Biochemist: What is the starting design, and how does it sit? The target is a bacterial ABM domain-containing protein, and the binder is a 90-residue minibinder.

Target sequence: MSLPANLVTIHPYFKAHAGTTFEQIEEVLREFVAATKTEPDCLFYEFTVNDDVVFCREGYPGGEATLHHLQNVGSVIAKMLTISDMIRLEFHGPAAEIDKLREPLAHLNPAWFVLHGGIER

Starting binder: NFLRELRRLARELLSTDDEEERERLAREIMELVREELGGSADLSERTQEFFVGKPEINPEAVLHFALFMAVKNGMISEDEFEEELDSLFQ

Computed backbone of the complex, before any changes:
Amino acid sequence: MSLPANLVTIHPYFKAHAGTTFEQIEEVLREFVAATKTEPDCLFYEFTVNDDVVFCREGYPGGEATLHHLQNVGSVIAKMLTISDMIRLEFHGPAAEIDKLREPLAHLNPAWFVLHGGIER
Amino acid sequence: NFLRELRRLARELLSTDDEEERERLAREIMELVREELGGSADLSERTQEFFVGKPEINPEAVLHFALFMAVKNGMISEDEFEEELDSLFQ
Repeated sequence: MSLPANLVTIHPYFKAHAGTTFEQIEEVLREFVAATKTEPDCLFYEFTVNDDVVFCREGYPGGEATLHHLQNVGSVIAKMLTISDMIRLEFHGPAAEIDKLREPLAHLNPAWFVLHGGIER
Repeated sequence: NFLRELRRLARELLSTDDEEERERLAREIMELVREELGGSADLSERTQEFFVGKPEINPEAVLHFALFMAVKNGMISEDEFEEELDSLFQ
């Protein structure tokens, strides 16, 4: 029941615009969840909220599945960006998988976190 | 008129296979949307990069954003949003 060795996680931080209601946010989160349910490769997908910042804990088996997810939810991201700003974006994973993401996602200026160790259960 | 201009640009964007033309049209659409926000220009920097800074433009994402902004700004209703999408992507 281990997570795959090629695991990539995405950690977006969306700060709601002034005046955005919680109901508006929750509607978009439901759309994210619905779209992501169609991806058999999505290993986990959980939104958490701290004040006006929405965060996601999400994982995929490799860079290709990560890119597919971003393509699959593109229109939902478009809707989210009408009511929030993505103030930070992180990608975590092994060097080989992160390297697949650098060119196609460079325009997003993400923080790249390359795996250097951990435990295996 | 915002909607007339958006429809014109959208049809051109959806009809081209030339990536340079696609990028140019996407930037024009993003500029049109920014102009209608009344000068809140800084809000769109990272958002613009999401749509027009990528190696391959996603026309559907660009047009969804523009139409969602039109709904948010009261230029069209949610029903009109669905009609516009159907018209553009048929």

Structural biologist: Every structure and outcome here is a computational prediction, not a measurement. The binder presents helices 3 and 4. Its Phe50, Phe51 and Phe65 gather around target Leu81, with Phe68 against target Lys79. Binder Arg46 hydrogen-bonds to the target backbone at Met86 and Leu108, and binder Lys72 does so at Thr82.

Biochemist: What does the first step, p.Met69Phe in helix 4, do?

Structural biologist: It is predicted to impair binding. Met69 rests against target Thr82, whereas the variant cannot be placed reliably. A rigid ring may fit there less easily than flexible methionine. The start remains the working design.

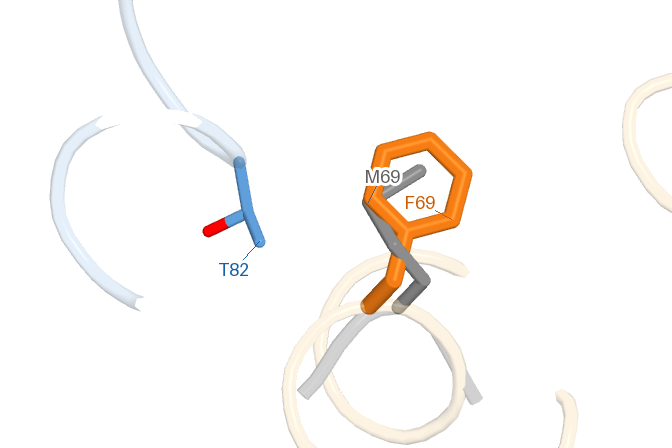
p.Met69Phe by target Thr82, overlaid on the earlier pose, with the old side chain gray, the new one orange and target residues blue. Dashes in these pictures mark polar contacts in a single prediction; some don't hold up in repeat predictions, and the text doesn't count them.

Biochemist: And p.Asp42Gly, in a loop?

Structural biologist: The variant is far more likely to bind, by the model, and becomes the working design. Neither residue holds a steady contact, though binder Ile57 now meets target Leu70. Glycine might let the loop settle differently, but the contacts offer no direct explanation.

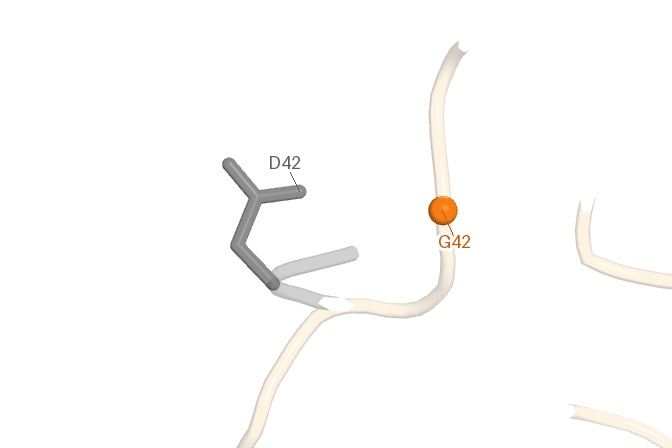
p.Asp42Gly, with the old binder overlaid on the new pose and no target residue near enough to draw.

Biochemist: What about p.Phe68Tyr in helix 4?

Structural biologist: That is predicted to impair binding severely, and is dropped. Phe68 lies against target Ala78 and Lys79, while tyrosine leaves the pose uncertain. Its added hydroxyl may lack room or a hydrogen-bonding partner.

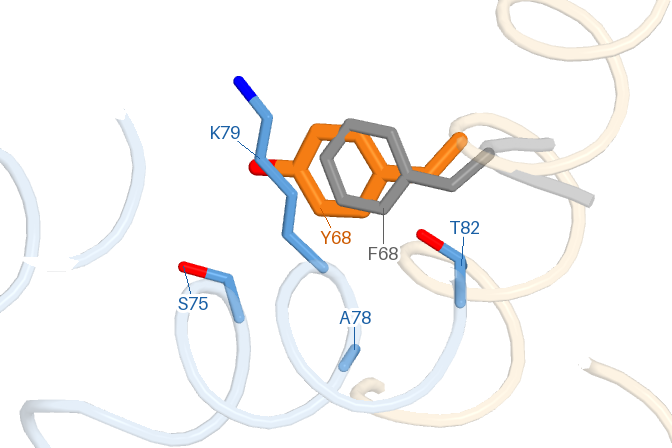
p.Phe68Tyr beside target Ser75, Ala78, Lys79 and Thr82.

Biochemist: How does p.Lys54Phe in helix 3 fare?

Structural biologist: It is predicted to improve binding greatly, and is kept. Lysine only grazes target Glu103, Pro104 and His107. Phenylalanine settles against target Leu70 and Gly74, and its backbone hydrogen-bonds to His107. Binder Gly53 also bonds to that histidine, Ile57 reaches target Pro104, and Asn58 bonds to the backbone of target Gln71. The ring probably covers a nonpolar patch that suits a charged side chain poorly.

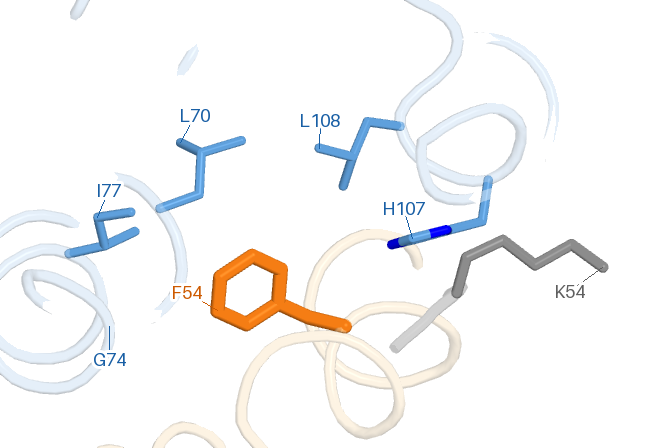
p.Lys54Phe among target Leu70, Gly74, Ile77, His107 and Leu108, with the old binder overlaid on the new pose.

Biochemist: What happens with p.Phe54Val?

Structural biologist: By the model, this variant is far less likely to bind, so Phe54 stays. No dependable pose emerges. Valine is also hydrophobic, but is probably too short to span target Leu70 and Gly74, and its branching is less comfortable in a helix.

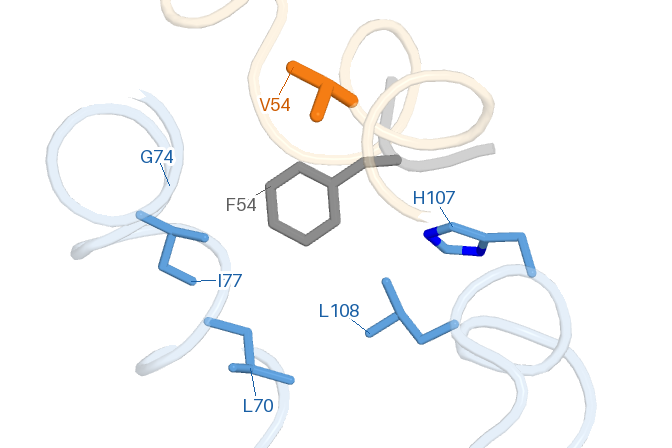
p.Phe54Val among target Leu70, Gly74, Ile77, His107 and Leu108.

Biochemist: And p.Ala61Gly in helix 4?

Structural biologist: Predicted binding is badly impaired, and alanine stays. Its methyl sits against target Gly74, which has no side chain and so allows a close approach. With glycine the placement becomes unreliable, perhaps because it leaves a gap and loosens the helix.

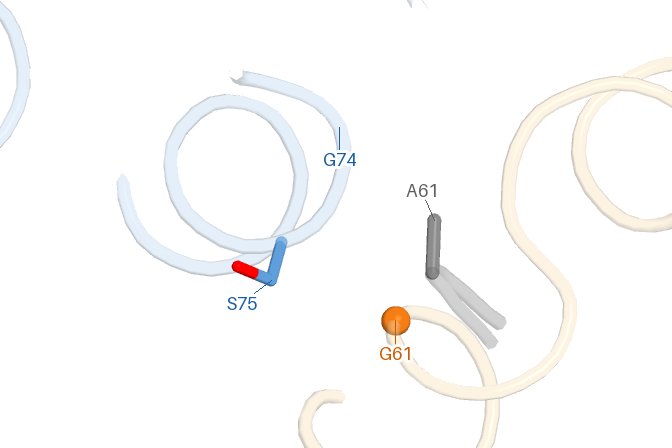
p.Ala61Gly opposite target Gly74 and Ser75.

Biochemist: What comes of p.Phe54Asn + p.Ile57Thr + p.Phe68Met?

Structural biologist: The combination is far less likely to bind, by the model, and is discarded. Asn54 gives up target Leu70 and Gly74 and merely brushes His107. Thr57 loses isoleucine's hold on target Leu70, Gln71, Pro104 and Leu105, while Met68 trades target Ala78 and Lys79 for Thr82. The binder shifts, gaining hydrogen bonds to target Asn109 and His17 but losing contacts through its own Asn58, Ala61 and His64. Lost hydrophobic cover is a plausible cause, though no single substitution can be blamed.

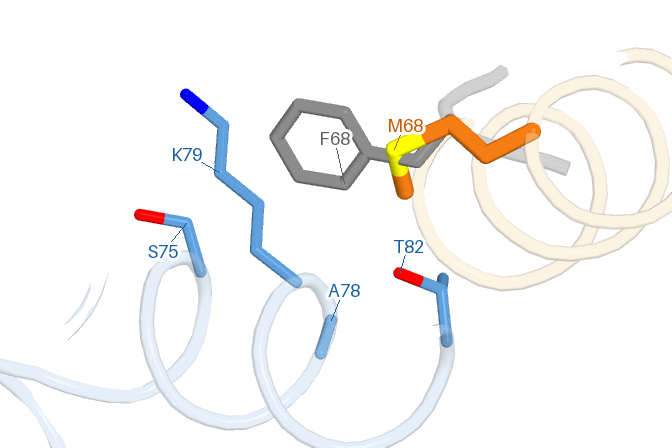
p.Phe68Met beside target Ser75, Ala78, Lys79 and Thr82.

Biochemist: What does p.Glu23Arg do, over in helix 2?

Structural biologist: It is predicted to improve binding, and joins the working design. Glutamate has no lasting contact, whereas arginine lies against target His107 and hydrogen-bonds to it, presumably helped by its length. The backbone bonds from binder Gly53 and Phe54 to that histidine disappear, but Phe54 gains target Leu108 and Phe68 gains target Thr82.

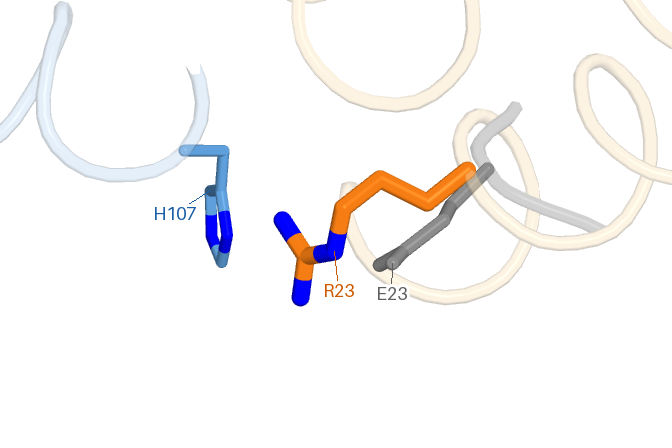
p.Glu23Arg beside target His107.

Biochemist: And p.Phe51Arg in helix 3?

Structural biologist: The prediction is a large impairment of binding, so Phe51 remains. Its ring covers target Ala78 and Leu81, and with arginine the binder finds no trustworthy position. Burying a charge against those nonpolar residues is likely to be costly.

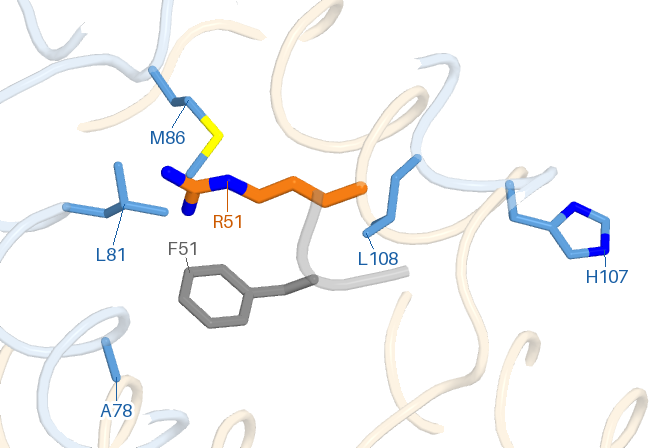
p.Phe51Arg overlaid on the earlier pose, near target Ala78, Leu81, Met86, His107 and Leu108.

Biochemist: How does p.Arg23Ile compare?

Structural biologist: This variant is less likely to bind, by the model, and arginine is retained. Isoleucine, shorter and nonpolar, keeps neither the contact nor the hydrogen bond with target His107. Binder Phe54 also loses target Leu70, and Phe68 loses target Thr82. Reach seems to matter at position 23.

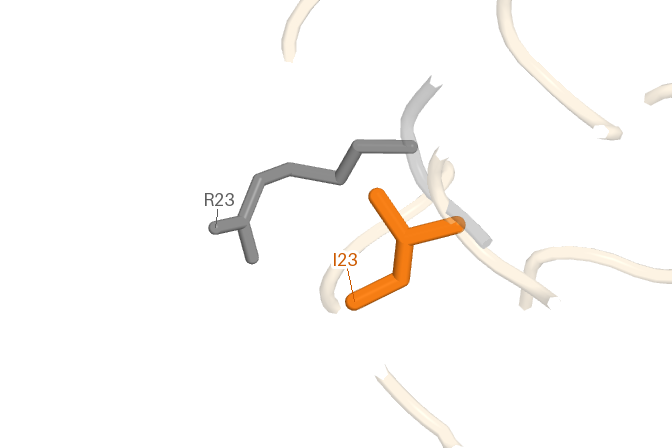
p.Arg23Ile, with the old binder overlaid on the new pose and no target residue within drawing range.

Biochemist: What about p.Ile57Gly in helix 3?

Structural biologist: It is predicted to impair binding heavily, and is set aside. Isoleucine bridges two target helices, touching Leu70 and Gln71 on one and Pro104 and Leu105 on the other. Glycine only skims Gln71. Binder Arg23 also loses target His107, and new contacts from Arg46 and Thr47 apparently cannot replace the missing hydrophobic bridge.

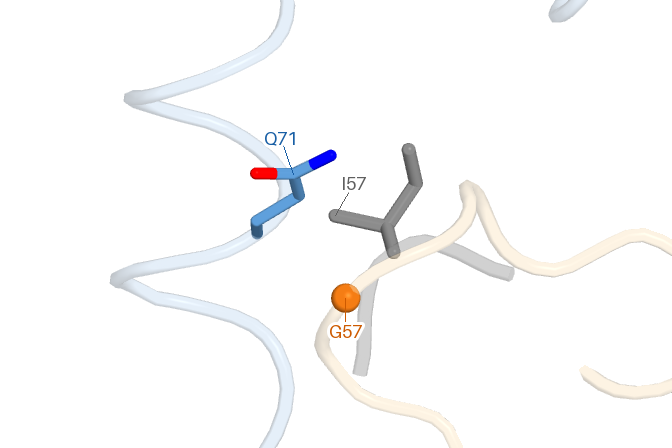
p.Ile57Gly near target Gln71, with the old binder overlaid on the new pose.

Biochemist: And p.Phe50Tyr in the same helix?

Structural biologist: By the model, the variant is much less likely to bind, so phenylalanine stays. Tyrosine keeps target Ile77, Leu81 and Leu108 and adds a backbone hydrogen bond to His107, but loses Met86. Binder Arg23 lets go of target His107, and Phe54 exchanges target Leu70 for Leu105. The hydroxyl may sit poorly in this nonpolar pocket and displace its neighbours.

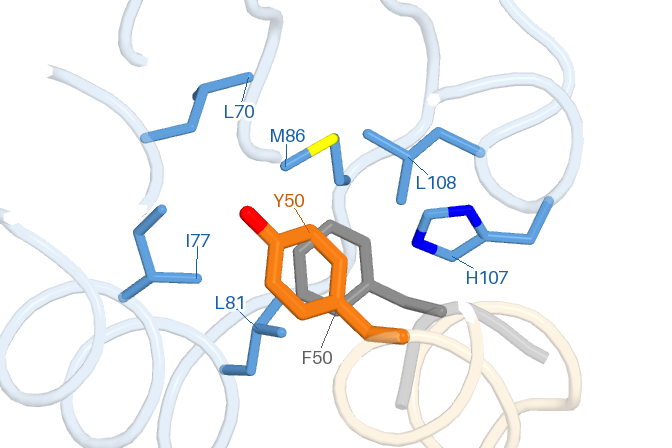
p.Phe50Tyr among target Leu70, Ile77, Leu81, Met86, His107 and Leu108.

Biochemist: What is the effect of p.Lys72Arg in helix 4?

Structural biologist: Predicted binding is essentially unchanged, and the working design keeps lysine. Both long, positive side chains hydrogen-bond to the backbone of target Thr82, so either seems able to do the job. Binder Arg46 switches its backbone partner from target Met86 to Ile87.

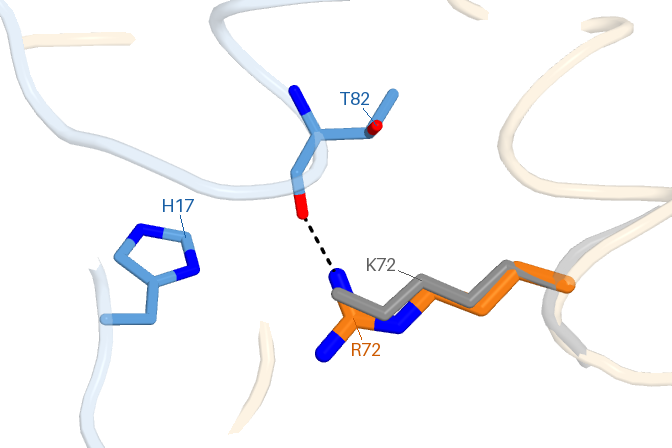
p.Lys72Arg near target His17 and Thr82.

Biochemist: What about p.Thr47Ser + p.Phe65Thr + p.Phe68Leu?

Structural biologist: Together they are predicted to impair binding sharply, and none is kept. In the working design, Thr47 hydrogen-bonds to target Asp85, Phe65 covers target Ala78, Leu81 and Thr82, and Phe68 covers target Ala78, Lys79 and Thr82. The variant has no reliable pose. Shrinking both rings may strip too much cover from that target helix, but the individual effects cannot be separated.

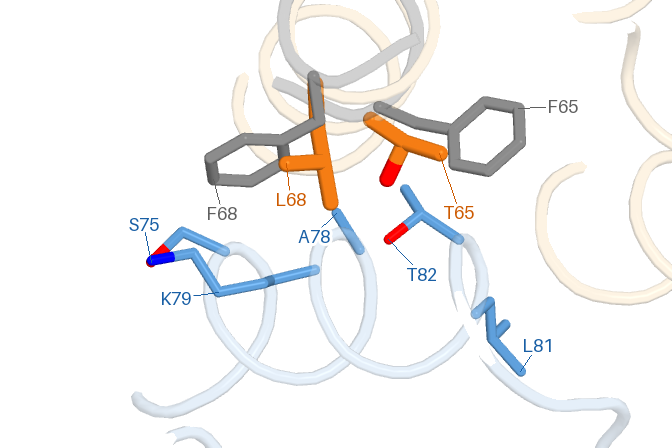
p.Phe65Thr and p.Phe68Leu overlaid on the earlier pose, along target Ser75, Ala78, Lys79, Leu81 and Thr82.

Biochemist: And p.Phe51Val?

Structural biologist: That makes the design far less likely to bind, by the model, and it is not adopted. Valine loses target Ala78 and hardly reaches Leu81, while binder Phe68 slips off target Thr82. Taken with the arginine result, this suggests that position 51 needs both bulk and nonpolar character.

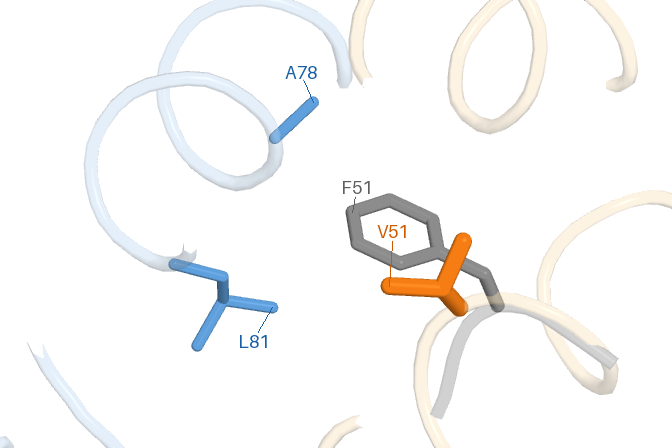
p.Phe51Val facing target Ala78 and Leu81.

Biochemist: What does p.Asn58Ile do, in the loop between helices 3 and 4?

Structural biologist: It is predicted to impair binding greatly, so asparagine stays. The hydrogen bond to the backbone of target Gln71 vanishes, and isoleucine finds no steady contact in its place. Binder Arg23 also loses target His107, and Phe54 loses target Gly74. The amide probably pins this loop in a way a hydrocarbon side chain cannot.

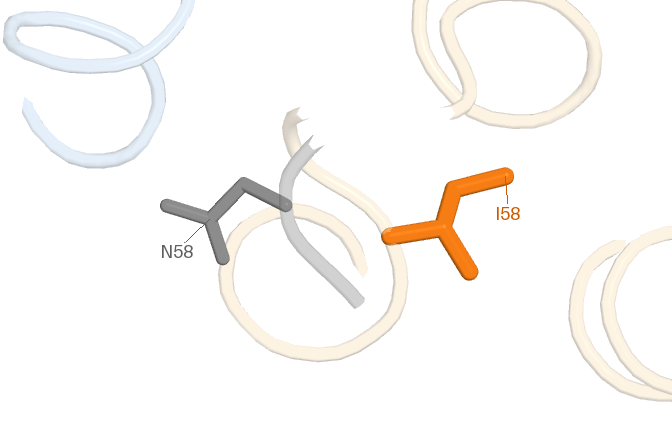
p.Asn58Ile, with the old binder overlaid on the new pose and no target residue close enough to show.

Biochemist: How does p.Leu43Ile + p.Pro55Val + p.His64Tyr fare?

Structural biologist: The combination is more likely to bind, by the model, and becomes the working design. Loop position 43 and helix 3 position 55 make no steady target contact before or after, and Tyr64 rests on target Ser75 as histidine does. Binder Phe54 gains target Ile77, Phe68 loses target Thr82, and Arg46 moves its bond from target Met86 to Ile87. Arg23 still touches target His107, but without the hydrogen bond. Removing proline could relax the helix, though the contacts do not settle the cause and no substitution can be credited alone.

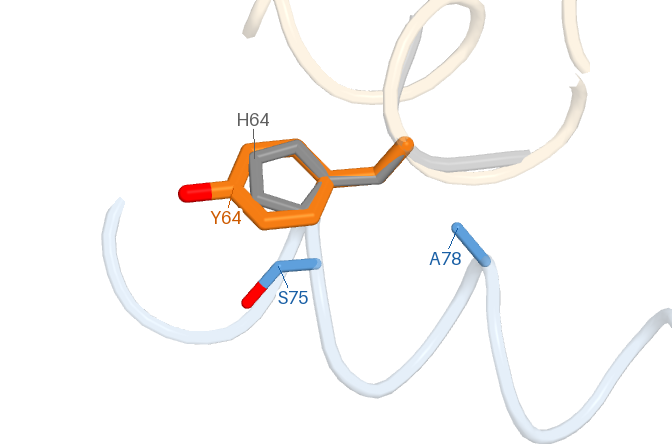
p.His64Tyr beside target Ser75 and Ala78.

Biochemist: And p.Gly53Trp in helix 3?

Structural biologist: It makes little difference to predicted binding, and glycine remains. Glycine scarcely meets target His107 and Leu108. Tryptophan leans against His107, but binder Arg23 loses its contact there, so one partner may simply replace another.

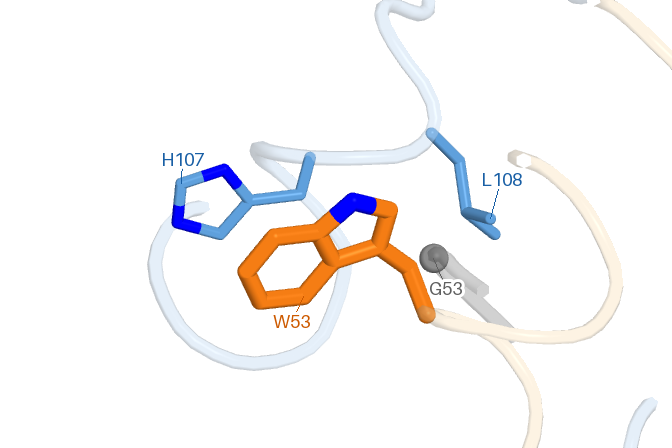
p.Gly53Trp near target His107 and Leu108.

Biochemist: Which design is best overall?

Structural biologist: The one carrying p.Glu23Arg + p.Asp42Gly + p.Leu43Ile + p.Lys54Phe + p.Pro55Val + p.His64Tyr. By the model, it is far more likely to bind than the start, and its interface is predicted with confidence.

Final binder: NFLRELRRLARELLSTDDEEERRRLAREIMELVREELGGSAGISERTQEFFVGFVEINPEAVLYFALFMAVKNGMISEDEFEEELDSLFQ

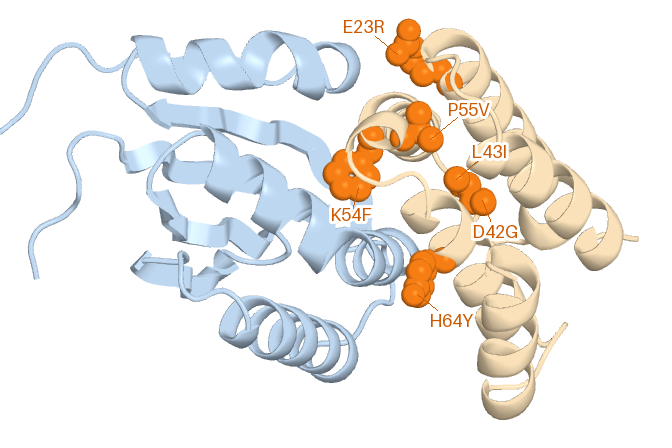
The whole final complex, with the target pale blue, the binder pale orange and side chains that differ from the start as orange spheres.

Biochemist: So what does this target want from a binder?

Structural biologist: The predictions favor close hydrophobic cover of the target helix from Leu70 to Thr82 and of the neighbouring Pro104, Leu105 and Leu108. On the binder, that means phenylalanine at 50, 51, 54 and 68, alongside Phe65, with isoleucine bridging the target helices at 57, alanine facing target Gly74 at 61, and methionine at 69.

Around that core, they favor Asn58 bonding to the backbone of target Gln71, lysine or arginine at 72 for the backbone of target Thr82, and arginine at 23 reaching target His107. Binder Ser44 and Thr47 also bond to target Asp85, and Arg46 to the backbone of target Ile87, although their separate contributions are untested. Glycine is favored at binder position 42, despite making no steady contact.

The predictions argue against shrinking the core side chains, placing a charge at 51 or 54, adding a hydroxyl to the rings at 50 or 68, putting a ring at 69, or trading the amide at 58 for a nonpolar group.